# Pairing a helical minibinder with a site of loops and strands

A site that mixes oily side chains, exposed backbone and charged groups poses a chemical problem. A binder must cover the nonpolar surface while finding partners for the polar groups it takes away from water. Here the site belongs to a desulfoferrodoxin ferrous iron-binding domain-containing protein from Bacteroidota, and the binder is a helical minibinder of 89 residues.

Target sequence: MKKIILPFIFLTLFALASKADPAKKVNLIYKSDTLSIEIVHPVKNANDHYIDLIIVLIDDKEFKTYKPKKQTNINAELMKIVIPKLKKGSEIVVKTRCNQFGNKNGSLDVQ

Starting binder: QNEADRLLARAGTMLDELEALVDNEDADPEEFLEVAIDIKKFFEGPLKEAAIMVDGEDDDDEFNRRMQKNLDRFNAIMAKFEAKLAAAQ

Folding the sequences together gives this model.
């Protein structure tokens, strides 16, 4: 009986998140050799609930991977990346993951 | 080949085992906890990493839906175990 009470309390502390919470939207703008990424992800605490993986692909090839440890603010993860010399017709794909499960992708064809 | 689909299916199999343990009157609570910890590690490791392998917006929604189903199922089994322990008092 008492031996089980301690594992019971411990198991409660290790419970998984009750809900997957992917980003709502991934907005991309490429202008003046700069990719602006806005990952709309409303959270209550940006230090413990955030986008923990961002993969940028250019023409289906991985360009860069980011692993944030907190979110920019309670509404979004925000990034600017200098990517010079992208040609008209190149495709930028940004894949995102929430640390509480859930993924959301965004894409942009360079004009 | 969809690695995310394979890992989602494996998550279901691991949850089947956990559910069998919680439904067994003679099952060892420590064995239940060991399997539960393995499922948590699998969800937070390989399965979470598989999420990024999904391409396209429709496949994102389907993966998120299946992942939510697994989370709901895991949490339901854990709640049943907690109730079982409380009843043994």
């Amino acid at each position: 009986m008492k031996k089980i009470i301690l594992p019971f309390i411990f198991l409660t502390l290790f419970a998984l998140a009750s809900k997957a919470d992917p980003a709502k939207k991934v907005n991309l703008i490429y202008k003046s050799d700069t990719l602006s990424i806005e990952i709309v992800h409303p959270v209550k605490n940006a230090n413990d609930h955030y986008i923990d993986l961002i993969i940028v692909l250019i023409d289906d090839k991985e360009f860069k991977t980011y692993k944030p440890k907190k979110q920019t603010n309670i509404n979004a993860e925000l990034m600017k990346i200098v990517i010079p010399k992208l040609k008209k017709g190149s495709e930028i794909v940004v894949k995102t993951r929430c640390n509480q499960f859930g993924n959301k992708n965004g894409s942009l064809d360079v004009q | 080949q969809n690695e995310a689909d394979r890992l989602l299916a494996r998550a279901g199999t691991m949850l089947d085992e956990l559910e069998a343990l919680v439904d067994n009157e003679d099952a060892d609570p420590e064995e239940f906890l060991e399997v539960a910890i393995d499922i948590k590690k699998f969800f937070e490791g390989p399965l979470k990493e598989a999420a990024i392998m999904v391409d396209g917006e429709d496949d994102d929604d389907e993966f998120n839906r299946r992942m939510q189903k697994n989370l709901d199922r895991f949490n339901a089994i854990m709640a049943k175990f907690e109730a079982k322990l409380a009843a043994a008092q």

Every structure and effect described here is computed from a model of the interface, and none is measured. Each variant is built on the running best and compared with it. Target residues are always labelled as such, and all others belong to the binder.

## Helices 2 and 3 against the target's strands and loop

The first variant combines D60->Q and Q68->S in helix 3. The starting design cannot be placed reliably on the target, so neither old residue has known contacts. The pair is predicted to be strongly beneficial and becomes the running best. Q60 lies against target K104 and N105, hydrogen bonding to N105 and its backbone. S68 touches target K19 and hydrogen bonds to the backbone of target A20. These polar contacts may anchor the helix at two points, though their contributions cannot be separated.

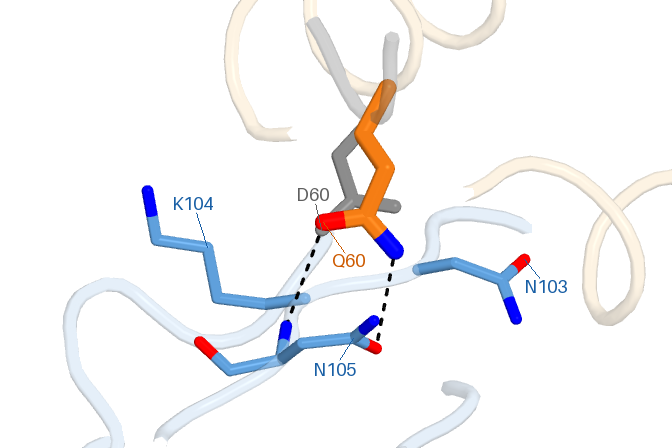
D60->Q is shown with target N103, K104 and N105, with the old side chain gray, the new one orange and the target's residues blue. In every panel, a dashed line is a polar contact in that particular model; the discussion ignores those that don't recur across predictions.

E49->P alters a helix 2 residue that only grazes target R97. A strongly deleterious effect is predicted. Proline keeps that marginal contact, and A51 now touches target N103. The likely cost is internal: proline lacks the backbone NH that a helix needs for hydrogen bonding.

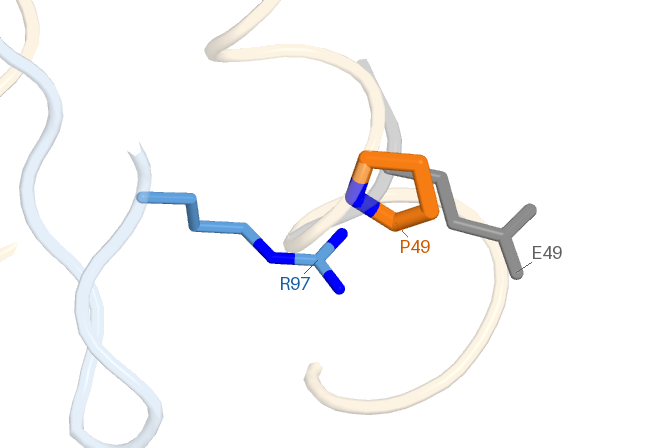
E49->P is shown with target R97.

In helix 3, L71->H replaces a leucine nestled among target L16, K19 and F101. This is predicted to be deleterious. Histidine hydrogen bonds to the backbone of target A17 but loses target K19. Among other shifts, F43 leaves target F101, and N64 leaves target P22 and G102. A flat, polar ring probably fits this largely nonpolar niche less well.

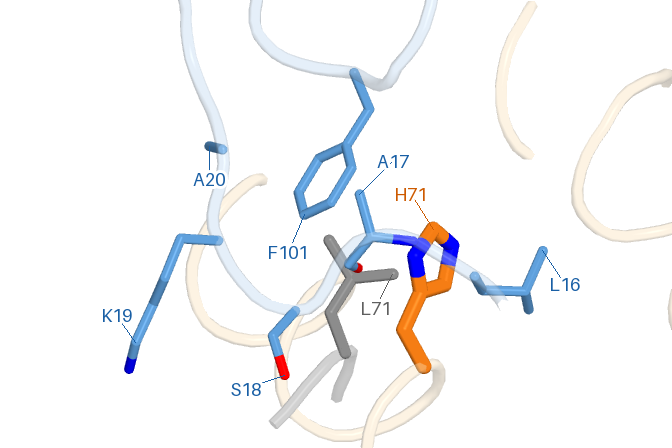
L71->H is shown with target L16 through A20 and F101.

## The end of helix 3 and the face of helix 2

The next variant joins E49->Q with F81->R and E82->V, near the end of helix 3. E49 skims target R97, F81 has no consistent partner, and E82 touches target L11. Together they are predicted to be neutral, so the running best stands. Q49 remains marginal, R81 reaches target F10, and V82 touches target P7 and L11. Extra contact at this edge seems to add little, unless opposing effects cancel.

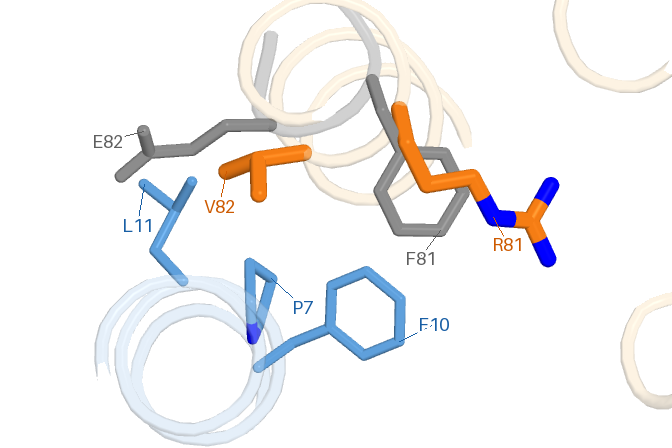
E82->V and F81->R are shown with target P7, F10 and L11.

E82->Q alone removes the charge from the side chain beside target L11. The prediction is again neutral. Glutamine keeps the contact, suggesting that the charge matters little here.

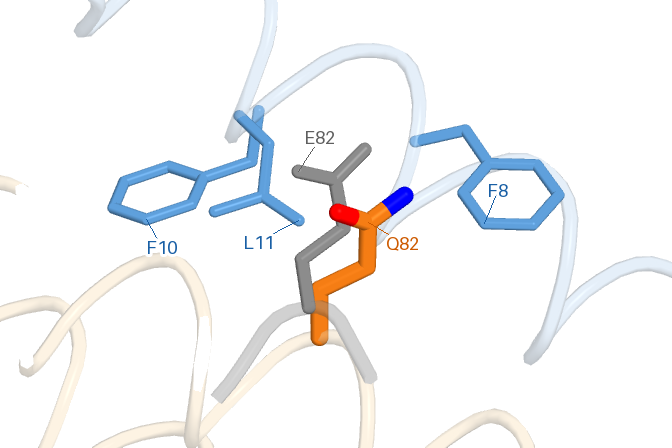
E82->Q is shown with target F8, F10 and L11.

A36->Y and K48->M both fall in helix 2. A36 brushes target F14. K48 forms a salt bridge with target D52, hydrogen bonds to the backbone of target N99, and rests against target R97, N99 and F101, despite sharing the arginine's charge. The combination is predicted to be deleterious. Y36 hydrogen bonds to the backbone of target T12. M48 keeps the packing and makes a backbone hydrogen bond with target R97, but loses lysine's salt bridge and hydrogen bond. Those losses may matter, although the tyrosine could also be responsible.

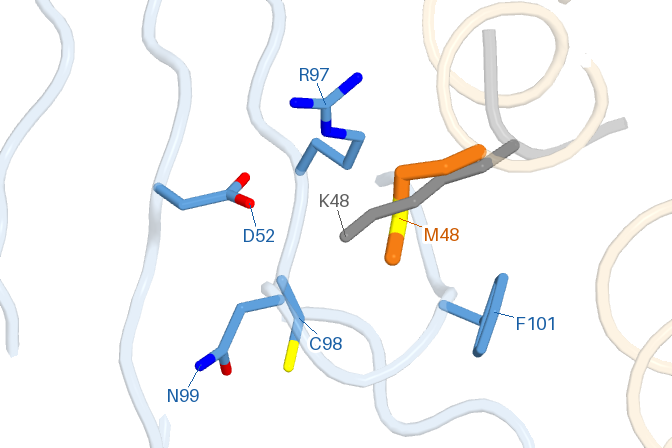
K48->M is shown with target D52, R97, C98, N99 and F101.

F43->W, N64->V and M67->F span both helices. F43 touches target F101, and M67 touches target A20 and F101. N64 lies against target P22 and G102 and hydrogen bonds to the backbone of target N103. This set is predicted to be strongly deleterious, and the binder can no longer be placed reliably. Larger rings may crowd target F101, and valine cannot replace the amide's hydrogen bond, but no single cause is established.

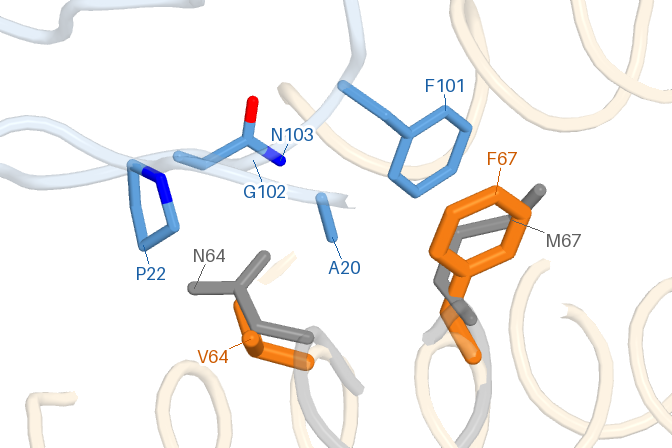
N64->V and M67->F are shown with target A20, P22, F101, G102 and N103.

## Around target F14 and the polar strand

F74->Y adds a hydroxyl to a helix 3 ring that rests on target L16. It is predicted to be beneficial and is carried forward. Y74 keeps that contact and hydrogen bonds to the backbone of target F14, while K40 gains a hydrogen bond to the backbone of target A15. Tyrosine plausibly suits a loop that offers both nonpolar side chains and free backbone groups.

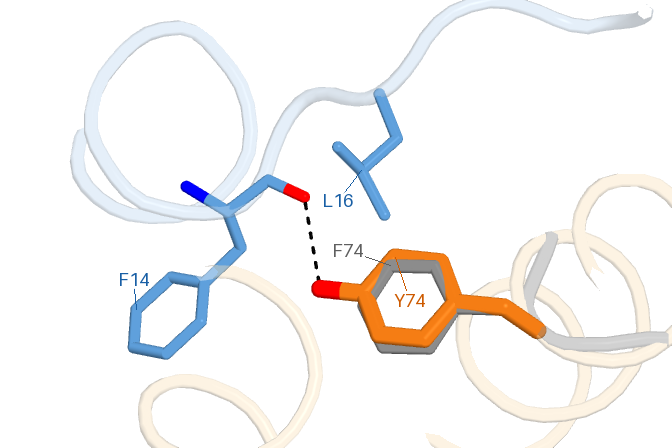
F74->Y is shown with target F14 and L16.

A36->Y now comes alone, on a running best in which the alanine sits against target F14. The predicted effect is strongly deleterious. Tyrosine still touches target F14, but I37 loses that contact, and K40 loses both target L13 and its hydrogen bond to target A15. The bulky ring probably pushes this stretch of the target away from helix 2.

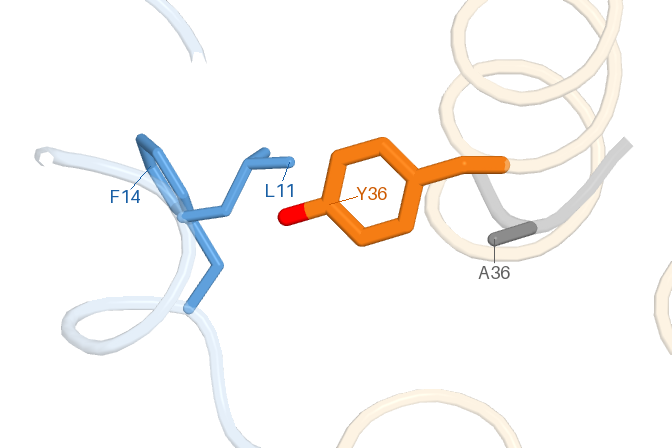
A36->Y is shown with target L11 and F14.

Q60->E puts a charge on the residue that touches target K104 and hydrogen bonds to target N105. This substitution is predicted to be deleterious. Glutamate retains the same contacts, and A51 and V54 even gain contacts with the same strand, so the contacts do not explain the result. One possibility is that a carboxylate costs more to remove from water than an amide, even beside a lysine.

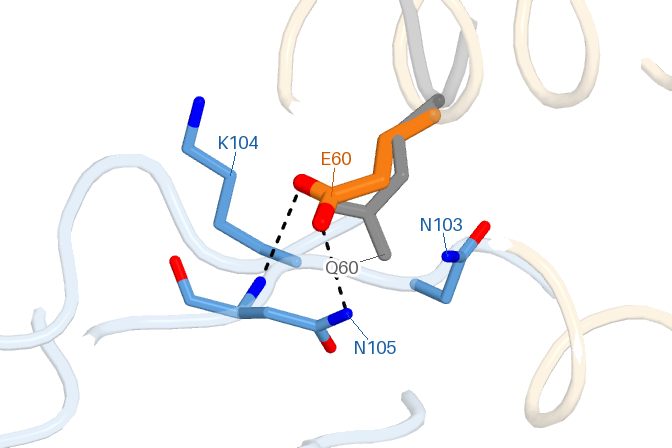
Q60->E is shown with target N103, K104 and N105.

E82->Q returns, with the glutamate now touching target F10. A neutral effect is predicted. Glutamine preserves that contact, again suggesting that the charge is dispensable.

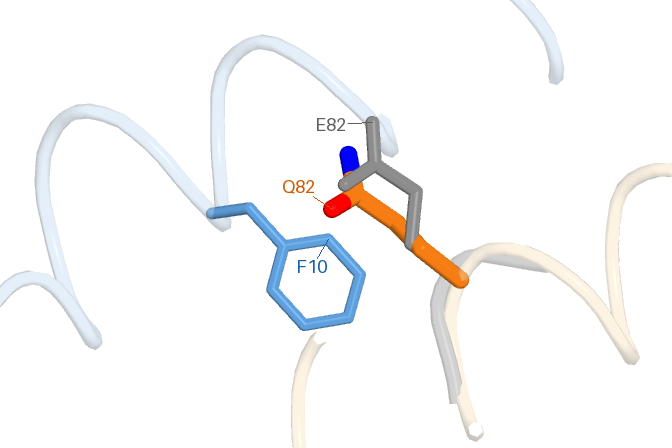
E82->Q is shown with target F10.

## Helix 2 at the strands and helix 3 at the loop

A51->L enlarges a helix 2 residue that is barely within reach of target N103. The change is predicted to be beneficial and joins the running best. L51 makes a backbone hydrogen bond with target N103, which I52 now also touches. Meanwhile K48 stops packing against target N99, and I52 leaves target L53. Because the new bond involves backbone, leucine may help indirectly by adjusting how the helix sits.

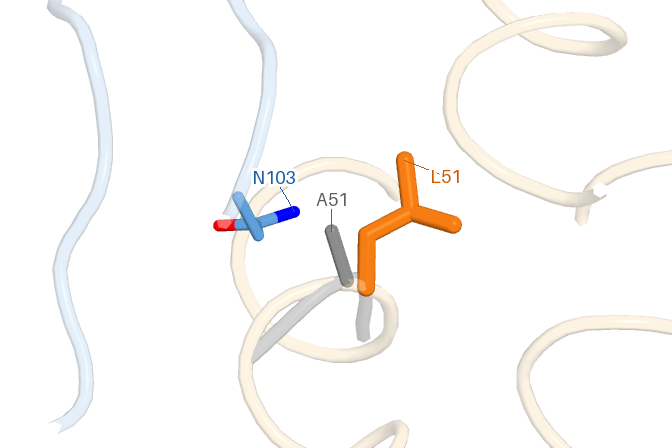
A51->L is shown with target N103.

L71->I moves the branch point of the side chain that contacts target L16, K19 and F101. The model predicts a deleterious effect. Isoleucine trades target L16 for target S18, and hydrogen bonds from K40 to target A15 and from I52 to target K95 disappear. With histidine also disfavored, this position seems to need leucine's shape as well as its nonpolar character.

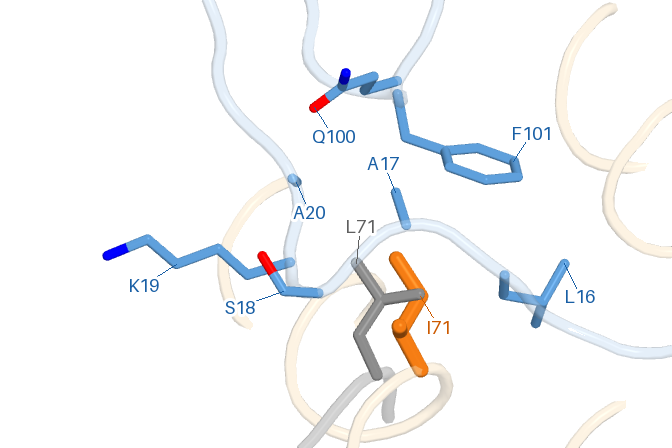
L71->I is shown with target L16 through A20, Q100 and F101.

I52->V and M53->E in helix 2 come with N70->H in helix 3. I52 touches target K95 and N103 and makes a backbone hydrogen bond with the lysine. M53 grazes target K95, and N70 has no lasting contact. The trio is predicted to be beneficial and becomes the running best. V52 keeps the hydrogen bond and now rests on target L53 and R97. E53 stays marginal, H70 finds no steady partner, and L51 loses its bond to target N103. Valine may fit the strand surface better, or glutamate may complement the nearby positive charge, but neither substitution is isolated.

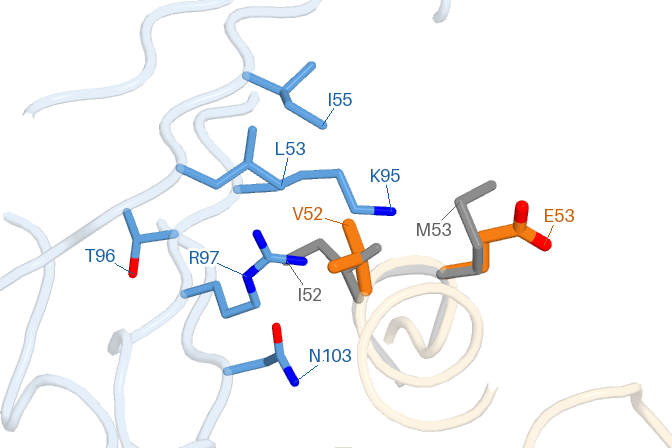
I52->V and M53->E are shown with target L53, I55, K95, T96, R97 and N103.

E82->R reverses the charge next to target F10. This is predicted to be neutral and is not kept. Arginine touches target L11 instead, while P29, Y74 and K84 gain contacts with target I4, F14 and M1, respectively. Tolerance of either charge suggests a peripheral position.

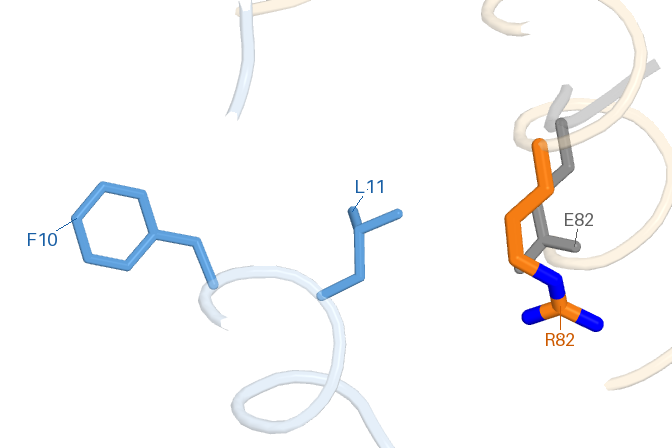
E82->R is shown with target F10 and L11.

K40->S and Q60->L alter one residue in each contacting helix. K40 lies along target L13, F14 and L16 and hydrogen bonds to the backbone of target A15, while Q60 touches target K104 and hydrogen bonds to target N105. Together they are predicted to be deleterious. Serine scarcely reaches target F14 and L16. Leucine contacts target N103, K104 and N105 without hydrogen bonding, and D55 also loses its bond to target N105. Lost reach or lost hydrogen bonds at either site could explain the decline.

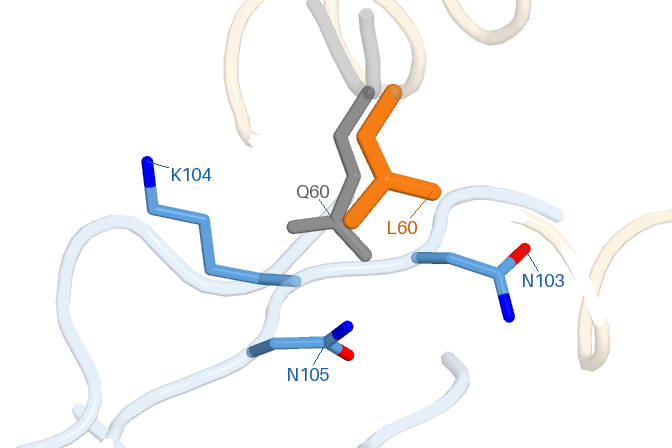
Q60->L is shown with target N103, K104 and N105.

## The whole interface

The overall best design carries A51->L, I52->V, M53->E, Q60 and S68 from the first variant, N70->H and F74->Y. It is predicted to be far better than the start, with a confidently modelled interface.

Final binder: QNEADRLLARAGTMLDELEALVDNEDADPEEFLEVAIDIKKFFEGPLKEALVEVDGEDDQDEFNRRMSKHLDRYNAIMAKFEAKLAAAQ

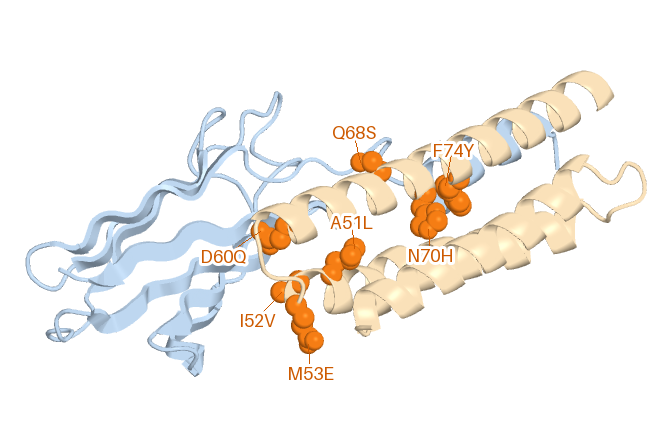
The final complex is shown with the target pale blue, the binder pale orange and the side chains that differ from the start as orange spheres.

The predictions favor closely fitted nonpolar surface against target F10, F14, L16 and F101. L33, I37, F43, M67, M78 and F81 provide it in the final model. The clearest individual preferences are for small alanine at 36, leucine at 71 and tyrosine at 74.

Around this surface, the favored design meets the target's backbone with hydrogen bonds from K40, K48, Q60, N64, S68, Y74 and N75. Neutral glutamine is preferred to glutamate at 60, while D55 and E57 form salt bridges with target K95 and K104. L51 is favored beside the strands. The support for K40, F43, K48, V52, N64, M67 and S68 comes from combined substitutions and is less certain.

The predictions argue against proline at 49, a bulky ring at 36, and histidine or isoleucine at 71. They also advise caution in enlarging the side chains around target F101 or removing hydrogen bonding groups. Position 82 tolerates varied chemistry, and extra contacts there bring no predicted gain.